Client: My target is a RES domain-containing protein from Chitinophaga: MLLYRLCTKEWQDDLIGDSGRQVDNYWTNAGIPCIYLHNSLSKCMIENRVFYRLGEISQNMVMVEYEVPENNLRVFREEQLPEDWRNDKDPSIARNFGTRQLVAGETFLLAFPSVTMRDDELIYIINPIHPLMKEVRIIRSFYPLRMEVRSRQYHV

My starting antibody Fv is: VH: QVQLQQPGAELVKPGASVKMSCKASGYDITKQIMTWVKQRPGQGLEWIGDIFPFIDIINYNEKFKSKATLTVDTSSSTAYMQLRSLTSEDSAVYYCAREYVIPGGPPKGMDYWGQGTSVTVSS VL: DIVLTQSPVSLAVSLGQRATISCRASESLELGRFDWLYWYQQKPGQAPKLLIYRASSLASGIPARFSGSGSRTDFTLTIHPVEADDVATYYCQQGDSIPLTFGGGTKLEIK

How does it sit?

Consultant: These structures and binding effects are model predictions, so experiments could show otherwise. Numbering runs sequentially along each chain; antibody residues carry VH or VL, and all others are the target's.

VH CDR2 lies against Tyr52, Leu54 and Met61. VH CDR3 reaches Asn25 and Tyr26, and its Glu99 pairs with Arg53. VL CDR1 covers Arg49, Val50 and the loop from Thr116 to Arg118, while VL Arg54 forms a salt bridge with Asp88.

Client: What happens with VH I55Y/K108Y and VL D96L?

Consultant: This mutant is a better predicted binder and becomes the parent sequence. VH Tyr55 rests against Thr8 and Phe51, whereas isoleucine met Tyr52. VH Tyr108 stays against Asp88 without lysine's backbone hydrogen bond. VL Leu96 exchanges salt bridges with Arg49 and Arg150 for contact with Leu54. Added nonpolar burial may outweigh the lost polar bonds, but no single substitution can take the credit.

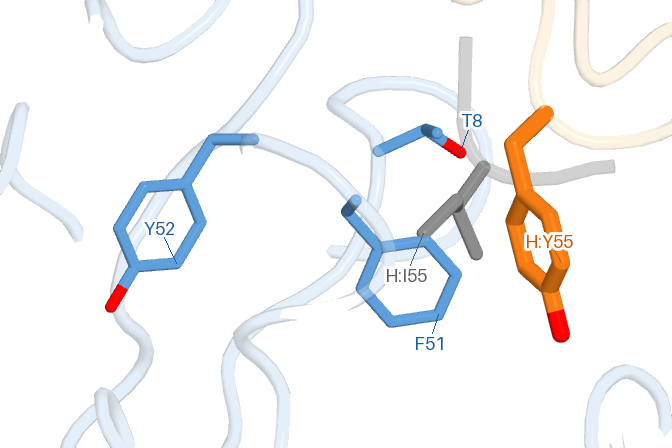
VH I55Y beside target Thr8, Phe51 and Tyr52, with the old side chain gray, the new one orange and target residues blue. Here and below, any dashes link polar atoms that lie close in one sampled model; only those that persist from model to model count as bonds in the text.

Client: And VH I33V/I57D/G105A?

Consultant: Predicted affinity falls. VH Ile57 lay against Phe51 and Met61, whereas aspartate only grazes Glu56 and Ser58. A carboxylate probably suits that greasy patch poorly. VH Val33 loses isoleucine's faint contacts, and VH Ala105 settles against Tyr26, though their separate effects are unknown.

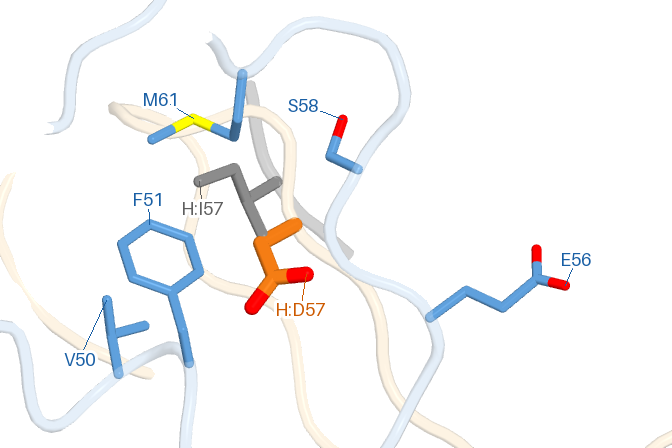
VH I57D with target Phe51, Glu56, Ser58 and Met61.

Client: What about VL L31D alone?

Consultant: Predicted binding is essentially unchanged, so the parent sequence stays. Aspartate gives up leucine's contact with Ile46 for a salt bridge with Arg49, while VH Asp50 loses its bridge to Arg53. The gains and losses may simply cancel.

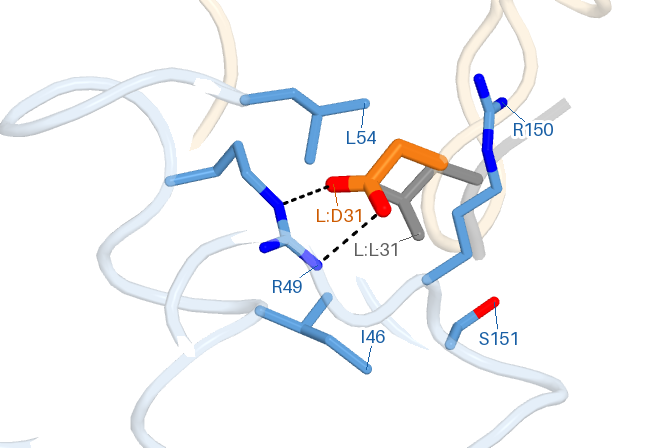
VL L31D near target Ile46 and Arg49.

Client: How about VH P106T with VL L96R/L100M?

Consultant: That combination is predicted to diminish binding. VH Thr106 loses proline's contact with Val115, and VL Arg96 only brushes Leu54, which leucine sat against. It also brings positive charge near Arg53, a plausible cost. VL Met100 meets Arg53 much as leucine did.

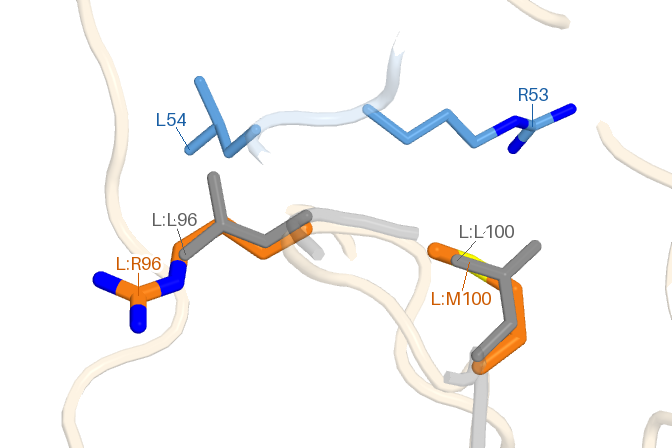
VL L96R/L100M with target Arg53 and Leu54.

Client: What does VL F34L do?

Consultant: It gives a poorer predicted binder. Phenylalanine spans Val115 and Thr116, but leucine retains only Thr116. The broad ring seems to cover this loop more fully.

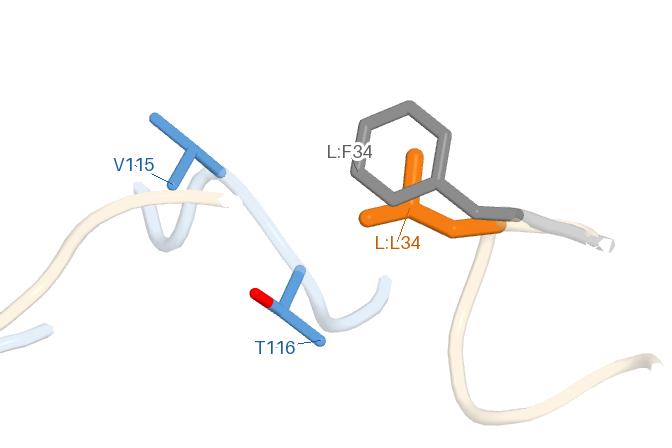
VL F34L beside target Val115 and Thr116.

Client: And VH F52N with VL G32P/G95D?

Consultant: Predicted affinity drops. VH Asn52 hardly reaches Phe51, which the phenylalanine ring lay against. VL Pro32 improves on glycine's faint contacts, meeting Ile46, Thr116 and Met117 and hydrogen bonding to Arg118, while VL Asp95 preserves a backbone bond to Arg49. The lost aromatic pairing may outweigh those gains, though contacts with Gln22 and Leu54 also disappear.

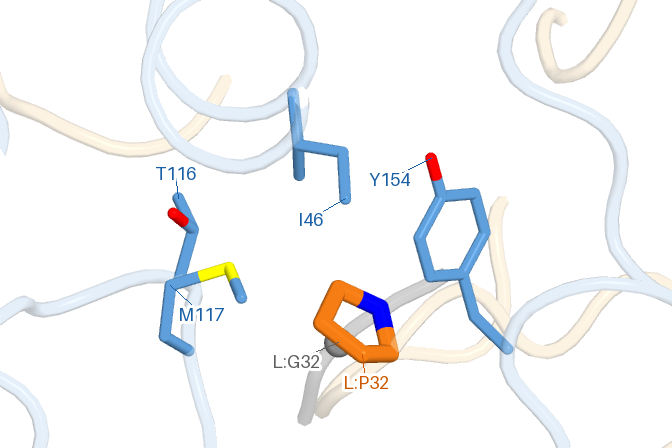
VL G32P among target Ile46, Thr116, Met117 and Tyr154.

Client: What about VL R33T?

Consultant: This substitution is predicted to diminish binding. Threonine keeps the backbone hydrogen bond with Thr116 and still touches Met117 and Arg118. It removes a like-charge pairing with Arg86, but also the contact with that residue. Arginine's long reach may be worth more than the repulsion costs.

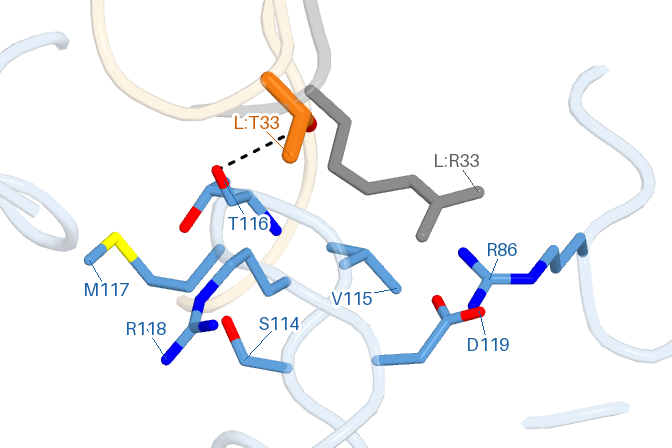
VL R33T with target Arg86 and the loop from Ser114 to Asp119.

Client: How does VH K31Y/Y55F with VL R54Q/S97E fare?

Consultant: It is a far poorer predicted binder. VH Tyr31 keeps Val23 but loses lysine's hydrogen bond to the Gln22 backbone, and VL Gln54 loses the salt bridge with Asp88. VH Phe55 adds Cys7 and Met61 to its contacts, while VL Glu97, like serine, stays peripheral. The two lost polar anchors are plausible causes, though neither is isolated.

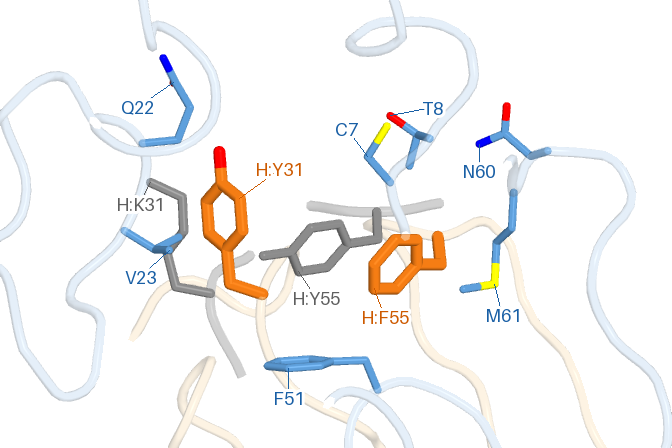
VH K31Y/Y55F with target Cys7, Thr8, Gln22, Val23, Phe51 and Met61.

Client: And VL L31R/L58Y/L96I?

Consultant: Predicted affinity falls sharply. VL Arg31 leaves Ile46 and only skims Thr116; its charge may be unwelcome near Arg49. VL Ile96 loses Leu54, perhaps because it branches differently from leucine. VL Tyr58 retains the backbone bond to Lys89, but VL Ile98 loses its own to Arg53.

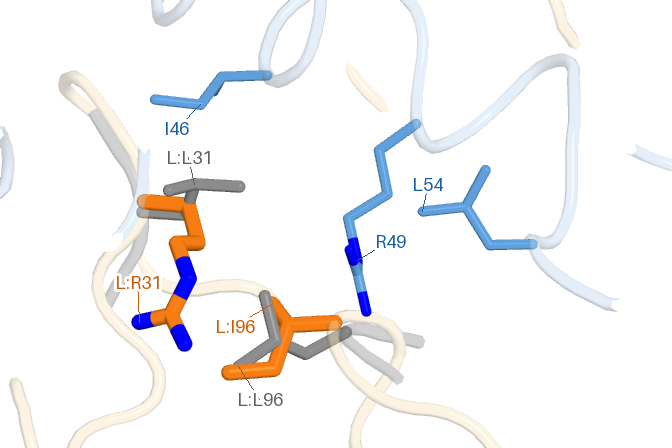
VL L31R/L96I near target Ile46, Arg49 and Leu54.

Client: What about VH G104Y?

Consultant: Predicted affinity rises, and this mutant becomes the parent sequence. Glycine only brushed Tyr26, Glu47 and Val115, whereas tyrosine nestles against Asn25, Tyr36, His38 and Ile123. Its ring apparently fills space that glycine left empty, among neighbours suited to aromatic contact.

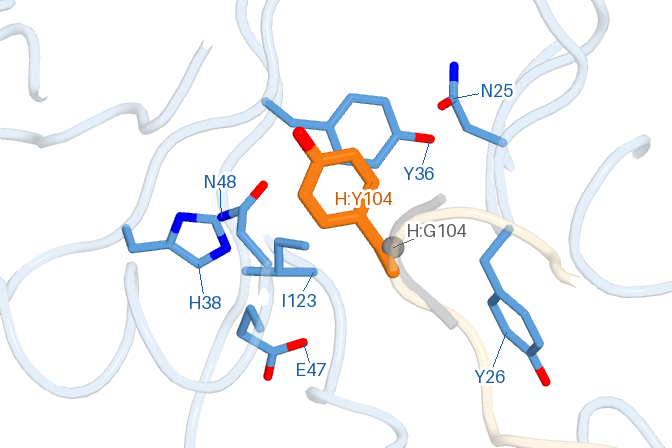
VH G104Y among target Asn25, Tyr36, His38, Asn48 and Ile123.

Client: And VH E99D/V101I/P107L with VL I98A?

Consultant: Together they are predicted to boost binding, and all are carried forward. VH Asp99 retains the Arg53 salt bridge, and VH Ile101 stays against Val50. VH Leu107 joins it there, where proline made no lasting contact. VL Ala98 gives up Gly55 but keeps its backbone bond with Arg53, and VH Tyr104 gains a hydrogen bond to Asn48. Fuller nonpolar cover of Val50 may help, although the contributions cannot be separated.

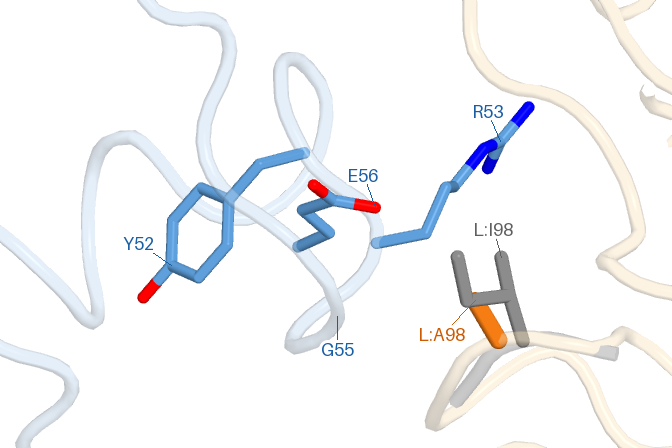
VL I98A beside target Tyr52, Arg53, Gly55 and Glu56.

Client: What happens with VH Y104W and VL R33L/F34K/L58F?

Consultant: The result is a much poorer predicted binder. VH Trp104 retains Tyr36 but loses Asn25, His38 and the Asn48 bond, perhaps through excess bulk. VL Leu33 keeps only Arg118, and VL Lys34 abandons Val115 and Thr116 while placing positive charge near Arg86. VL Phe58 loses the backbone bond to Lys89. Several anchors weaken at once, so the blame is hard to assign.

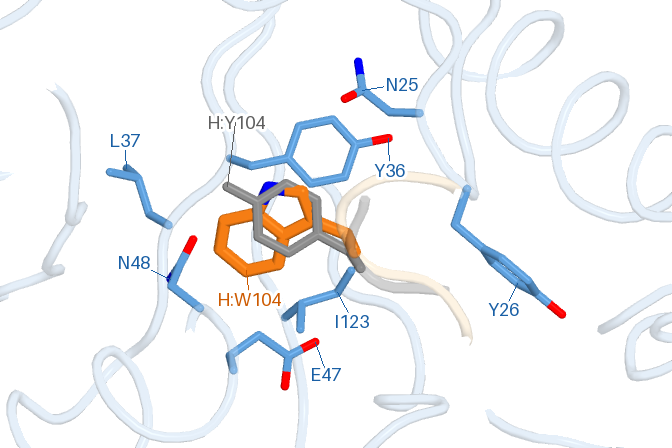
VH Y104W with target Asn25, Tyr36, Glu47 and Asn48.

Client: How about VH I101F/L107I with VL G32H/L96S?

Consultant: Predicted affinity drops steeply, and the antibody shifts on the target. VH Phe101 still meets Val50, but VH Ile107 no longer does, and VL Ser96 loses Leu54. VL His32 trades glycine's backbone bond to Arg118 for contact with Ile46 and Tyr154. The larger rings may force the shift, but the contacts do not settle that.

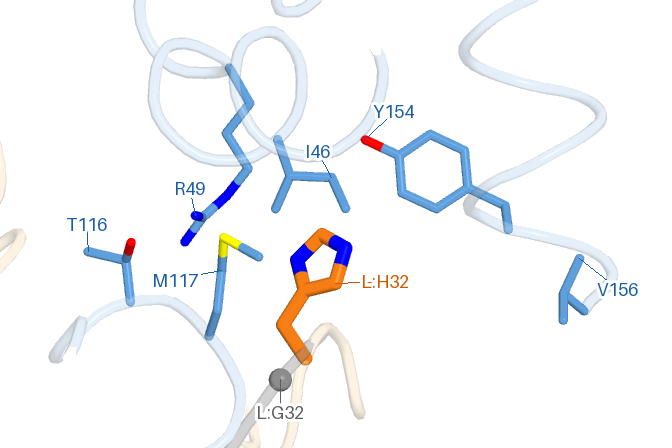
VL G32H near target Ile46, Arg49 and Tyr154.

Client: And VH F52Y/Y104F with VL G32K/R33S?

Consultant: This set is predicted to diminish binding. VH Tyr52 stays against Phe51. VH Phe104 occupies much the same site as tyrosine, but has no hydroxyl and loses the Asn48 bond. VL Lys32 adds contact with Ile46 and Met117, while VL Ser33 bonds to Asp119 but loses Arg86, Thr116 and Met117. The changes at VH 104 and VL 33 could both contribute.

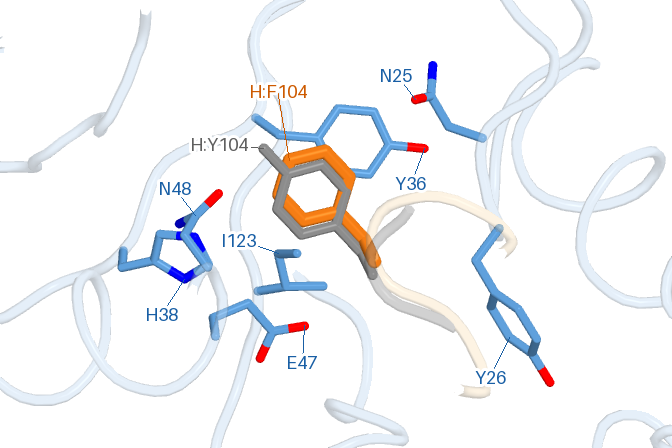
VH Y104F among target Asn25, Tyr36, His38, Asn48 and Ile123.

Client: What about VH Y104E?

Consultant: It is a poorer predicted binder. Glutamate still reaches Asn25 and Tyr36 but loses His38 and Asn48. A flexible, charged side chain probably cannot replace the ring, particularly with acidic Glu47 nearby.

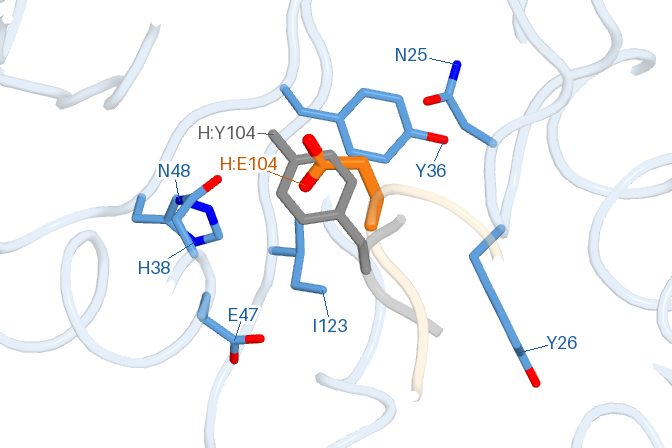
VH Y104E with target Asn25, Tyr36, His38, Glu47 and Asn48.

Client: Which design comes out best overall?

Consultant: The one carrying VH I55Y/E99D/V101I/G104Y/P107L/K108Y and VL D96L/I98A. It is a far better predicted binder than the start, with a confidently modelled interface.

Its sequence is: VH: QVQLQQPGAELVKPGASVKMSCKASGYDITKQIMTWVKQRPGQGLEWIGDIFPFYDIINYNEKFKSKATLTVDTSSSTAYMQLRSLTSEDSAVYYCARDYIIPYGPLYGMDYWGQGTSVTVSS VL: DIVLTQSPVSLAVSLGQRATISCRASESLELGRFDWLYWYQQKPGQAPKLLIYRASSLASGIPARFSGSGSRTDFTLTIHPVEADDVATYYCQQGLSAPLTFGGGTKLEIK

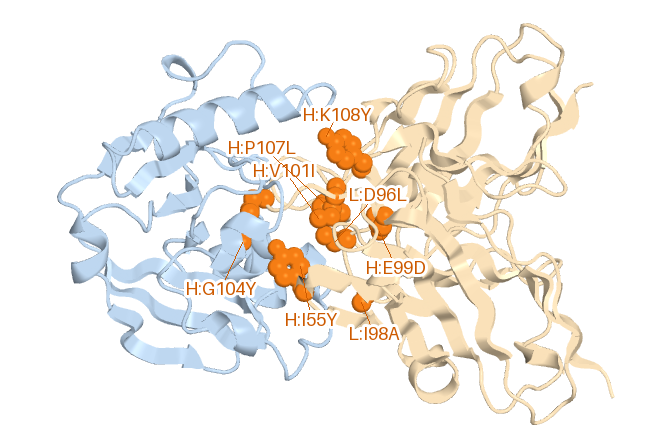
The final complex, with the target pale blue, the antibody pale orange and side chains that differ from the start as orange spheres.

Client: So what does this target want from a binder?

Consultant: The predictions favor tyrosine at VH 104, among Asn25, Tyr36, His38 and Asn48. They also favor phenylalanine at VL 34 and arginine at VL 33, covering the loop around Thr116. Single substitutions support all three.

With less certainty, because the evidence comes from combinations, they favor aromatics at VH 52 and 55 and isoleucine at VH 57 around Phe51, aliphatic side chains at VH 101 and 107 over Val50, and leucine at VL 96 against Leu54. The best design also keeps acidic VH 50 and 99 facing Arg53, VL Arg54 facing Asp88, and VH Lys31 bonded to the Gln22 backbone. VL 31 accepts leucine or aspartate.

The predictions discourage acids at VH 104 and probably VH 57, and shorter side chains at VL 33 and 34. New positive charges near Arg49, Arg53 or Arg86 also look risky, though they appear only alongside other substitutions.